Designing a minibinder against a Planctomycetota nucleotidyltransferase family protein

Target sequence: MNDIRGRREQILQIAARHGADRVRIFGSVSRGEASPASDVDVLVHLADQATLLDQIALKHELEDLLGCTVDVVDDEAVHPALRDDVLAQAVAL

Starting binder sequence: SREFRRSLRAKLLELAGNVRAGIPPLDASGEFEQAGLAAIARLAKDEEERWDMRQYLLDIADYLYSEIKANDDPEVIARIIEEVAARQ

The two are predicted to dock like this:
Amino acid sequence: MNDIRGRREQILQIAARHGADRVRIFGSVSRGEASPASDVDVLVHLADQATLLDQIALKHELEDLLGCTVDVVDDEAVHPALRDDVLAQAVAL
Amino acid sequence: SREFRRSLRAKLLELAGNVRAGIPPLDASGEFEQAGLAAIARLAKDEEERWDMRQYLLDIADYLYSEIKANDDPEVIARIIEEVAARQ
Repeated sequence: MNDIRGRREQILQIAARHGADRVRIFGSVSRGEASPASDVDVLVHLADQATLLDQIALKHELEDLLGCTVDVVDDEAVHPALRDDVLAQAVAL
Repeated sequence: SREFRRSLRAKLLELAGNVRAGIPPLDASGEFEQAGLAAIARLAKDEEERWDMRQYLLDIADYLYSEIKANDDPEVIARIIEEVAARQ
């Protein structure tokens, strides 16, 4: 988690280029349960005009920055059964 | 569903043709992605199936993004797309 916060400005700039804001971290990293091999789970709000390509490019640019696998999730496309839990555990950058 | 996968196969073959015709591959892939989203809207029966189909489309699109970024030759890219189409 602290390594990710140390890159907060870079992450937010990458997100903004792809129409994403309200950047949050969830999953094992947000709970302090991550290993070095863990995915970084990133929750975002995508602007209405943002495309699936924007989401994919954002994922890949964050992976390049962080050196690990990143999963980018649109906060309006979370699986219904998991939505409340994901939103409750997500931590703002 | 088989109908969704057949729709994706057809669109992937169109994508390969467009890439060979000189359309920039990421632009052409964007059109494929929008067609996939439209197919999901038509075919998904409920939220769970919509979510599953979206994840399936996202996995294909993510793989293609990586291969497009790794390759400069439109013919190589088109053949990769055709291999993906054959798996649908």

The site includes a target helix carrying Leu52, Leu53, Ile56, Ala57, Lys59 and His60, and a neighbouring stretch from Ala77 to Pro80. The 88-residue binder meets it with its second and third helices. All structures and binding effects here come from computation, not measurement. Each variant is made from, and compared with, the template: the best design so far, initially the starting binder.

Variant 1. In the binder's third helix, Trp51 hydrogen-bonds to the backbone of target Ala77 and rests on target His79, while Leu57 touches target Leu52. How does binding shift, if at all, with W51Y/L57M?

Prediction: It doesn't shift appreciably, and the template stays. Tyr51 lies against target Val78 and His79 without the hydrogen bond, and Met57 still meets target Leu52. Binder Glu33 also loses its bond to the target Leu53 backbone. Keeping an aromatic ring and a greasy side chain may preserve enough packing to compensate.

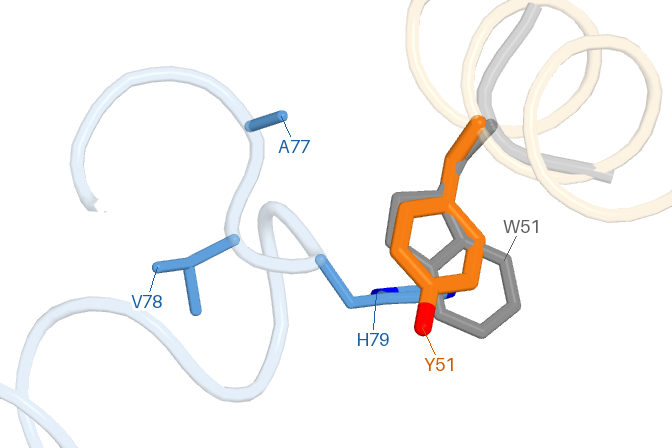
W51Y beside target Ala77, Val78 and His79, with the old side chain gray, the new one orange and target residues blue. Only one of the repeated predictions is pictured each time, with dashes for its possible hydrogen bonds; the discussion ignores those that don't recur across predictions.

Variant 2. Glu33, in the binder's second helix, lies against target Leu52 and Leu53 and hydrogen-bonds to the Leu53 backbone. In the third helix, Glu47 touches target Pro80 and Glu48 grazes target His79. Is E33R/E47R/E48Y a gain, a loss or neutral for binding?

Prediction: A large loss. No reliable bound arrangement emerges. Arginine cannot accept a backbone hydrogen bond as glutamate can, which may matter, but the charge reversals and the new tyrosine cannot be judged separately.

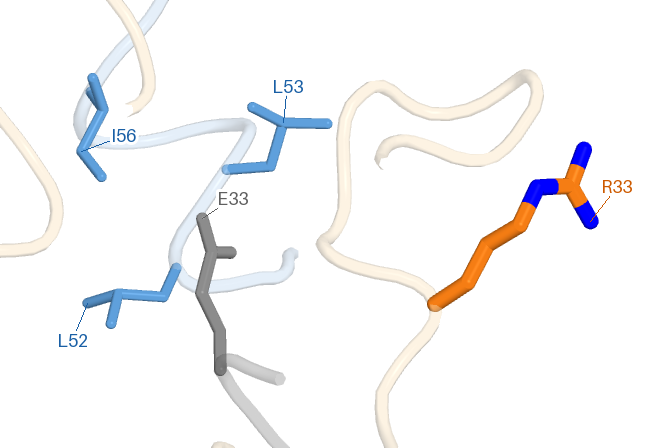
E33R, laid onto the template's pose, near target Leu52, Leu53 and Ile56.

Variant 3. Binder Glu47 and Trp51 cover the target's Ala77 to Pro80 stretch. Farther along the third helix, Asp62 forms a salt bridge with target Lys59 and a hydrogen bond with target His60. Could E47I/W51N/D62T cost the binder some of its grip?

Prediction: Yes, the grip loosens greatly, and the binder cannot be placed with confidence. Losing a broad ring and both acids probably weakens the two ends of this helix's contact surface at once.

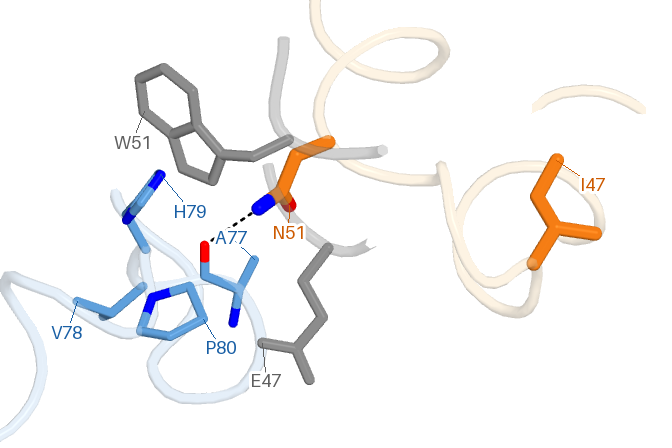
W51N and E47I beside target Ala77, Val78, His79 and Pro80.

Variant 4. Binder Glu47 sits on target Pro80, and binder Asp62 pairs with target Lys59 and His60. Would you expect E47Q/D62N to destabilise the complex?

Prediction: Yes, it is likely much less stable, with no dependable docked structure. Amides keep roughly the size and shape of these acids, so the result suggests that negative charge matters at one or both positions.

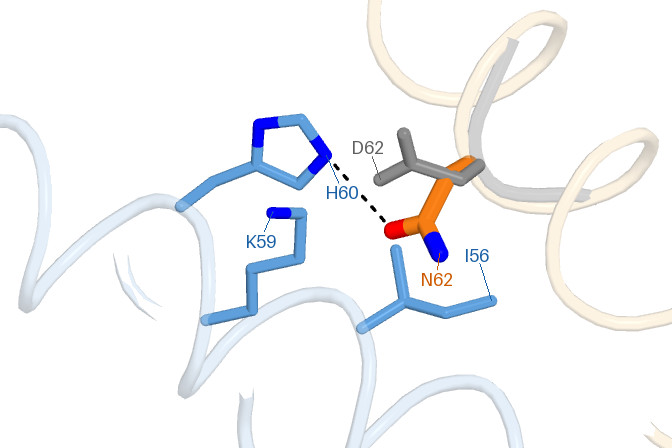
D62N beside target Ile56, Lys59 and His60.

Variant 5. Leu26, in the binder's second helix, touches target Leu53, and Glu48 brushes target His79. Tyr65, in the third helix, spreads across target Leu53, Ile56, Ala57 and His60. Is L26W/E48D/Y65L worse at binding than the template?

Prediction: Yes, far worse. The binding geometry becomes uncertain. Leucine may cover too little of the surface beneath the tyrosine, or tryptophan may crowd target Leu53; the shortened acid could also contribute.

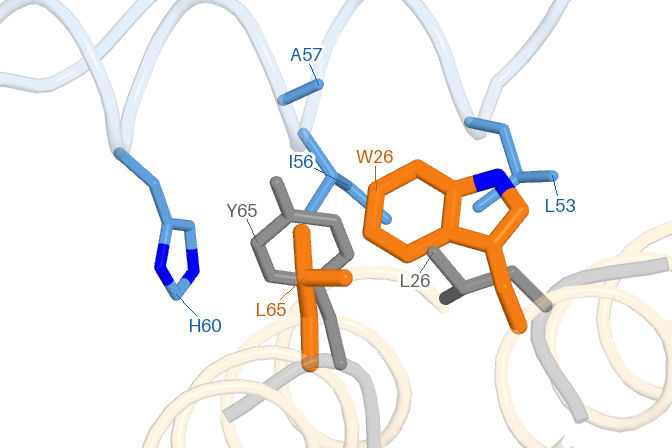
Y65L and L26W beside target Leu53, Ile56, Ala57 and His60.

Variant 6. Binder Glu33 bonds to the target Leu53 backbone, Leu57 rests on target Leu52, and Tyr65 lies across the target helix. Which way, if any, does E33V/L57K/Y65H move binding?

Prediction: Sharply downward, leaving no trustworthy model of the complex. Valine's side chain cannot hydrogen-bond, lysine brings charge to a greasy contact, and histidine is smaller and more polar than tyrosine. Any of these could be responsible.

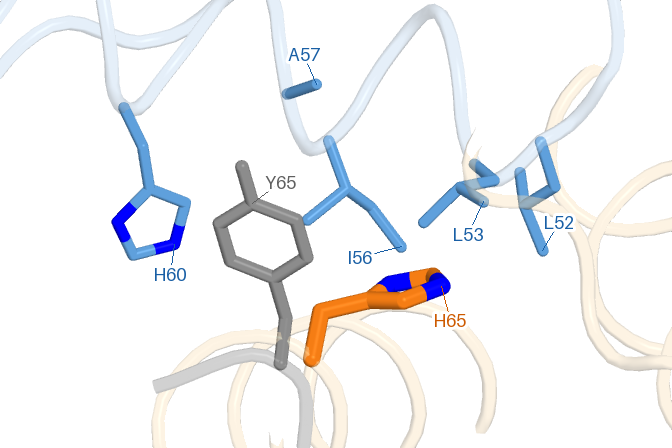
Y65H, laid onto the template's pose, near target Leu52, Leu53, Ile56, Ala57 and His60.

Variant 7. Binder Trp51 contacts target Ala77 and His79, Ala61 in the third helix only just reaches target Ile56, and Asp62 engages target Lys59 and His60. Label W51Y/A61L/D62V as gain, loss or neutral for binding.

Prediction: Loss. Tyr51 covers target Ala77, Val78 and His79, Leu61 meets target Leu52 and Ile56, and Val62 touches target Ile56. Binder Glu33 gains a bond to the target Leu52 backbone, but it and Tyr65 stop packing against target Leu53. The added nonpolar contact apparently fails to repay these losses and the missing polar bonds at positions 51 and 62.

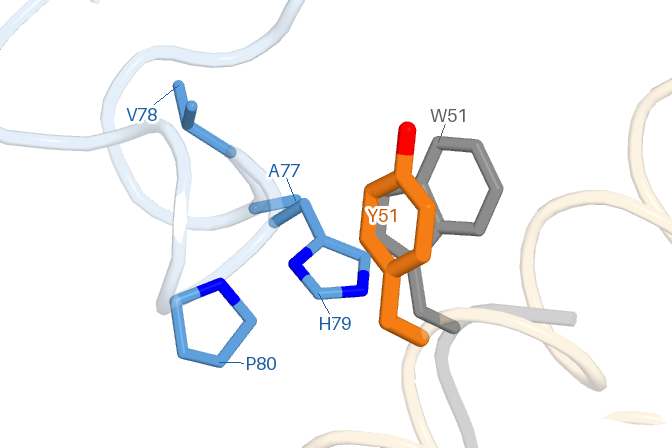
W51Y beside target Ala77, Val78, His79 and Pro80.

Variant 8. Binder Glu33 holds the backbone of target Leu53, and binder Asp62 holds the side chain of target Lys59. Might E33V/D62Q weaken the binder's hold?

Prediction: Yes, severely, and no convincing bound position is found. Glutamine can hydrogen-bond but cannot form a salt bridge, and valine's side chain does neither, so the binder plausibly loses a polar anchor on each helix.

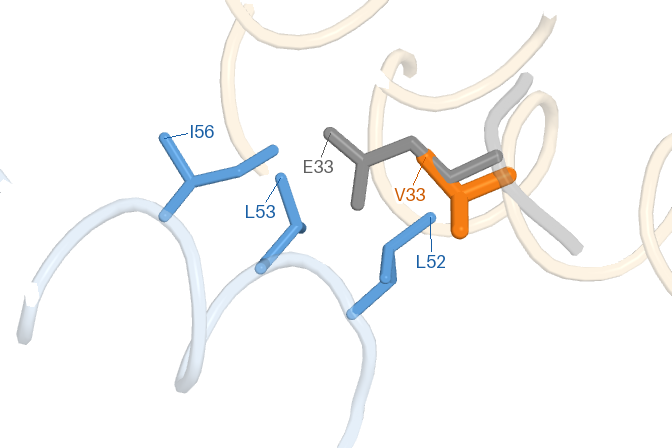
E33V beside target Leu52, Leu53 and Ile56.

Variant 9. Binder Glu33 lies against target Leu52 and Leu53, and binder Glu47 against target Pro80. Should E33A/E47I be expected to destabilise the complex?

Prediction: Yes, probably by a wide margin; the binder's placement is unresolved. Asp62 is retained here, so it is evidently not sufficient alone. At least one of these glutamates seems to offer something its nonpolar replacement cannot.

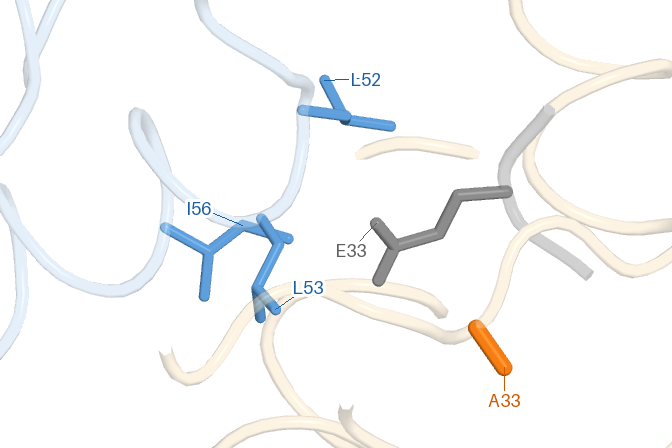
E33A, laid onto the template's pose, near target Leu52, Leu53 and Ile56.

Variant 10. Gly30 in the binder's second helix, and Ala86 and Arg87 in its fourth, have no lasting contact with the target. Does G30L/A86G/R87Q bind less well than the template?

Prediction: No, it binds far better and becomes the template. Leu30 settles against target Thr51 and Leu53, while Gly86 and Gln87 stay out of contact. Leucine is the likeliest contributor, since it adds hydrophobic surface and favors a helix more than glycine does, though it is not tested alone.

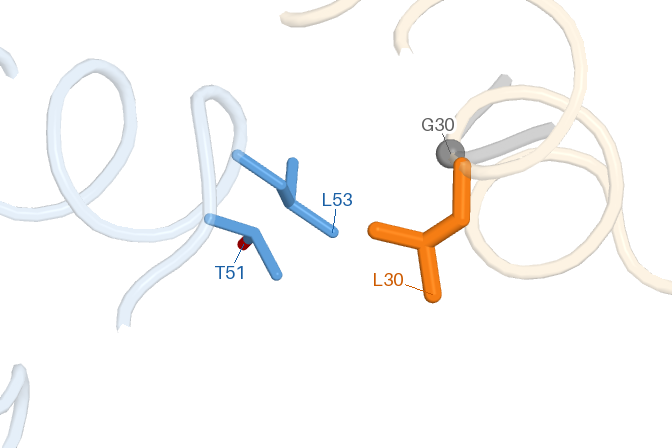
G30L beside target Thr51 and Leu53.

Variant 11. In the new template, binder Glu47 forms a salt bridge with target Arg83 as well as touching Pro80. Binder Asp62 pairs with target Lys59 and both bonds to and leans on His60. What happens to binding with E47M/D62H?

Prediction: It falls steeply, and the model cannot settle on a complex. Neither replacement is negatively charged, so loss of the salt bridges is a likely cause, even with Leu30 present.

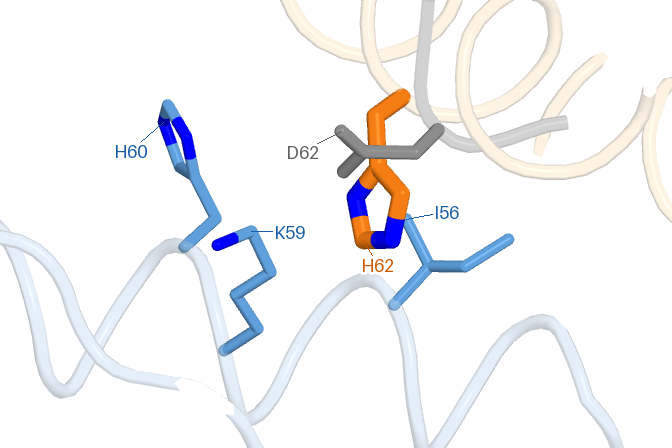
D62H beside target Ile56, Lys59 and His60.

Variant 12. Leu37, in the binder's second helix, touches target Leu52, and Tyr65 spans target Leu53, Ile56, Ala57 and His60. Would you call L37G/Y65F a gain, a loss or neutral for binding?

Prediction: A large loss. Phe65 keeps the tyrosine's partners, but Gly37 makes no sustained contact and binder Leu30 loses target Leu53. This points toward the glycine, which removes packing and may loosen the helix, although a role for the tyrosine hydroxyl is not excluded.

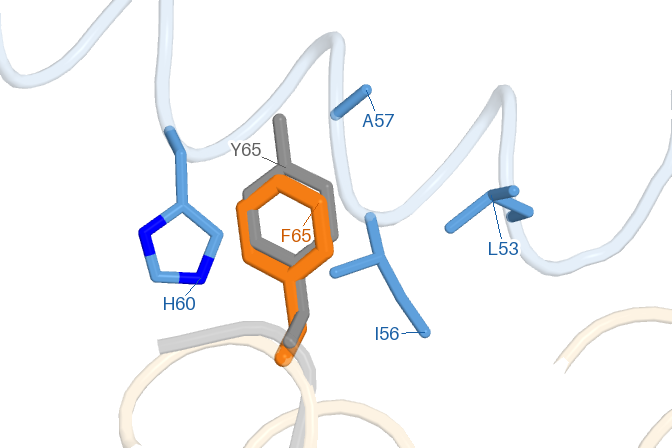
Y65F beside target Leu53, Ile56, Ala57 and His60.

Variant 13. In the binder's third helix, Ala61 skims target Ile56 and Ser66 skims target His60. Could A61V/S66T cost the binder some grip?

Prediction: No, the grip tightens, and this becomes the template, retaining G30L/A86G/R87Q. Val61 nestles against target Leu52 and Leu53, while Thr66 remains marginal. Binder Leu58 now reaches target Gln55; binder Glu33 trades packing on target Leu53 for Thr51 and adds a bond to the target Leu52 backbone. Valine plausibly fills a small hydrophobic gap, though threonine's share is unknown.

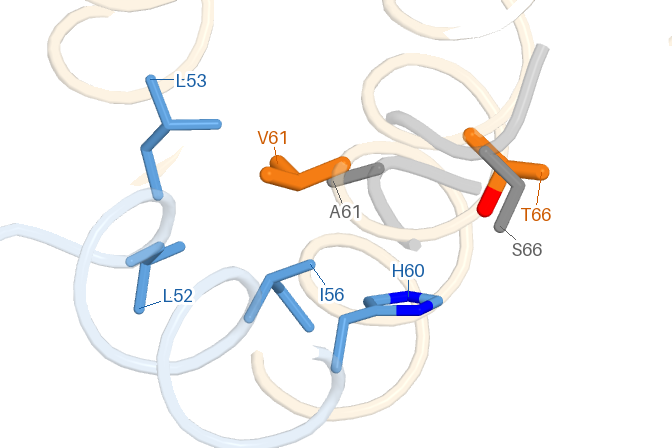
A61V and S66T beside target Leu52, Leu53, Ile56 and His60.

Variant 14. Binder Leu37 touches target Leu52, and binder Val61 touches target Leu52 and Leu53. Would you expect L37K/V61F to make the complex less stable?

Prediction: Yes, it is likely destabilised. Lys37 still reaches target Leu52, but Phe61 leaves both leucines and merely grazes target Ile56, with which binder Asp62 loses contact. The ring may be too large for the gap, and lysine's charge may suit the leucine surface poorly.

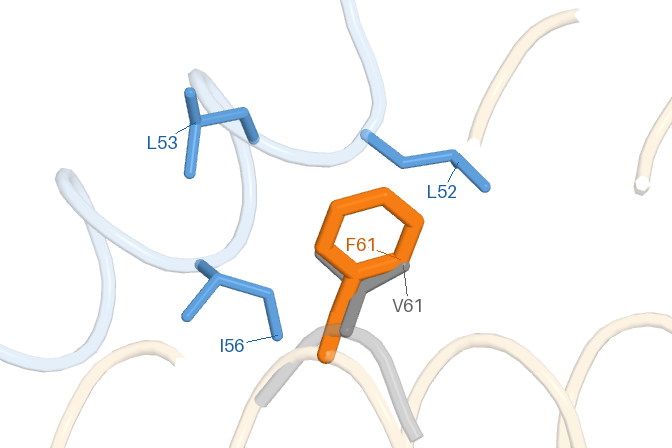
V61F beside target Leu52, Leu53 and Ile56.

Variant 15. Binder Glu33 touches target Thr51 and Leu52 and bonds to the backbone of Leu52 and Leu53. Binder Glu47 engages target Pro80 and Arg83, while Glu48 brushes target His79 and Pro80. Is E33Y/E47D/E48Q a poorer binder than the template?

Prediction: Yes, much poorer. Tyr33 keeps only packing on target Leu52, and Asp47 hardly reaches target Pro80 and loses the salt bridge. Gln48 gains a hydrogen bond to target His79. Binder Val61 moves from target Leu53 toward Ile56, and Leu58 loses target Gln55. The missing backbone bonds and aspartate's shorter reach probably outweigh the new bond.

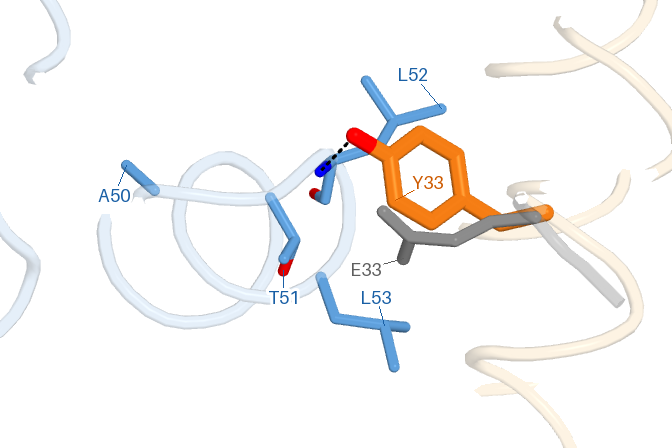
E33Y beside target Ala50, Thr51, Leu52 and Leu53.

Variant 16. Binder Glu33 bonds to the target Leu52 and Leu53 backbone, Val61 rests against those same leucines, and third-helix Glu49 has no regular partner on the target. Does binding shift with E33Q/E49A/V61G?

Prediction: It shifts downward. Gln33 touches target Leu52 without the backbone bonds, and Ala49 stays clear. Gly61 scarcely meets target Ile56, and binder Asp62 no longer packs there. The likely costs are an emptied gap and an amide that is a weaker hydrogen-bond acceptor than the acid.

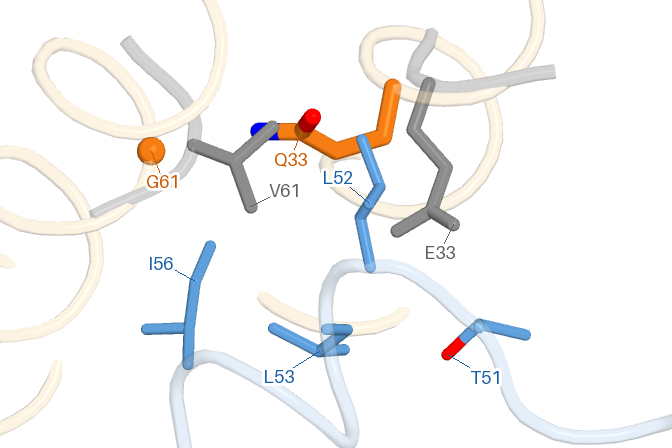
E33Q and V61G beside target Thr51, Leu52, Leu53 and Ile56.

Variant 17. Binder Leu30 lies on target Thr51 and Leu53, Glu48 grazes target His79 and Pro80, and third-helix Leu58 contacts target Leu52, Gln55 and Ile56. Is L30F/E48S/L58A a gain, a loss or neutral for binding?

Prediction: A large loss, with no credible docking. Alanine probably leaves a hollow in the middle of the interface, and phenylalanine may fit poorly where leucine sat, but the effects cannot be separated.

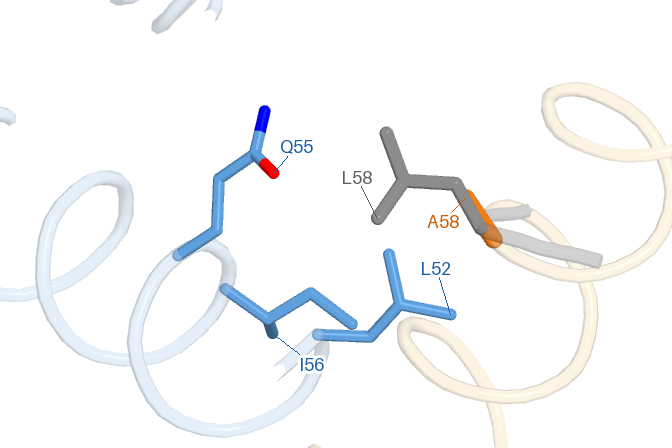
L58A beside target Leu52, Gln55 and Ile56.

The best design overall is variant 13, carrying G30L/A61V/S66T/A86G/R87Q. It is predicted to bind far better than the starting binder, and its interface is modelled with confidence.

Final binder sequence: SREFRRSLRAKLLELAGNVRAGIPPLDASLEFEQAGLAAIARLAKDEEERWDMRQYLLDIVDYLYTEIKANDDPEVIARIIEEVAGQQ

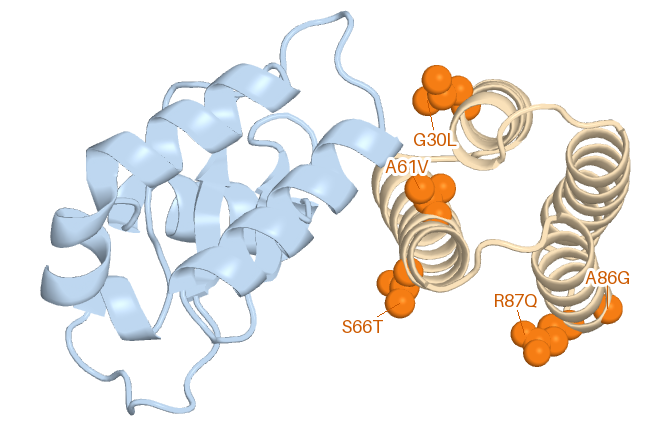
The final complex, with the target pale blue, the binder pale orange and side chains that differ from the start as orange spheres.

What does this target want from a binder? The predictions favor close hydrophobic cover of target Leu52, Leu53 and Ile56, supplied by binder leucines at 26, 30, 37, 57 and 58, a compact valine at 61 and Tyr65. Methionine appears tolerable at 57.

Around that patch, they favor acids: binder Glu33 for the backbone of target Leu52 and Leu53, Glu47 for target Arg83, and Asp62 for target Lys59 and His60. Binder position 51 suits an aromatic ring against target His79. Binder Arg54, never varied, pairs with target Asp74 and hydrogen-bonds to target Gln55 in the final model.

The predictions disfavor neutralising or reversing those acids, shortening Glu47, stripping side chains from 37, 58 or 61, and putting a bulky ring at 61. Because every variant combines changes, these preferences for individual positions remain inferences.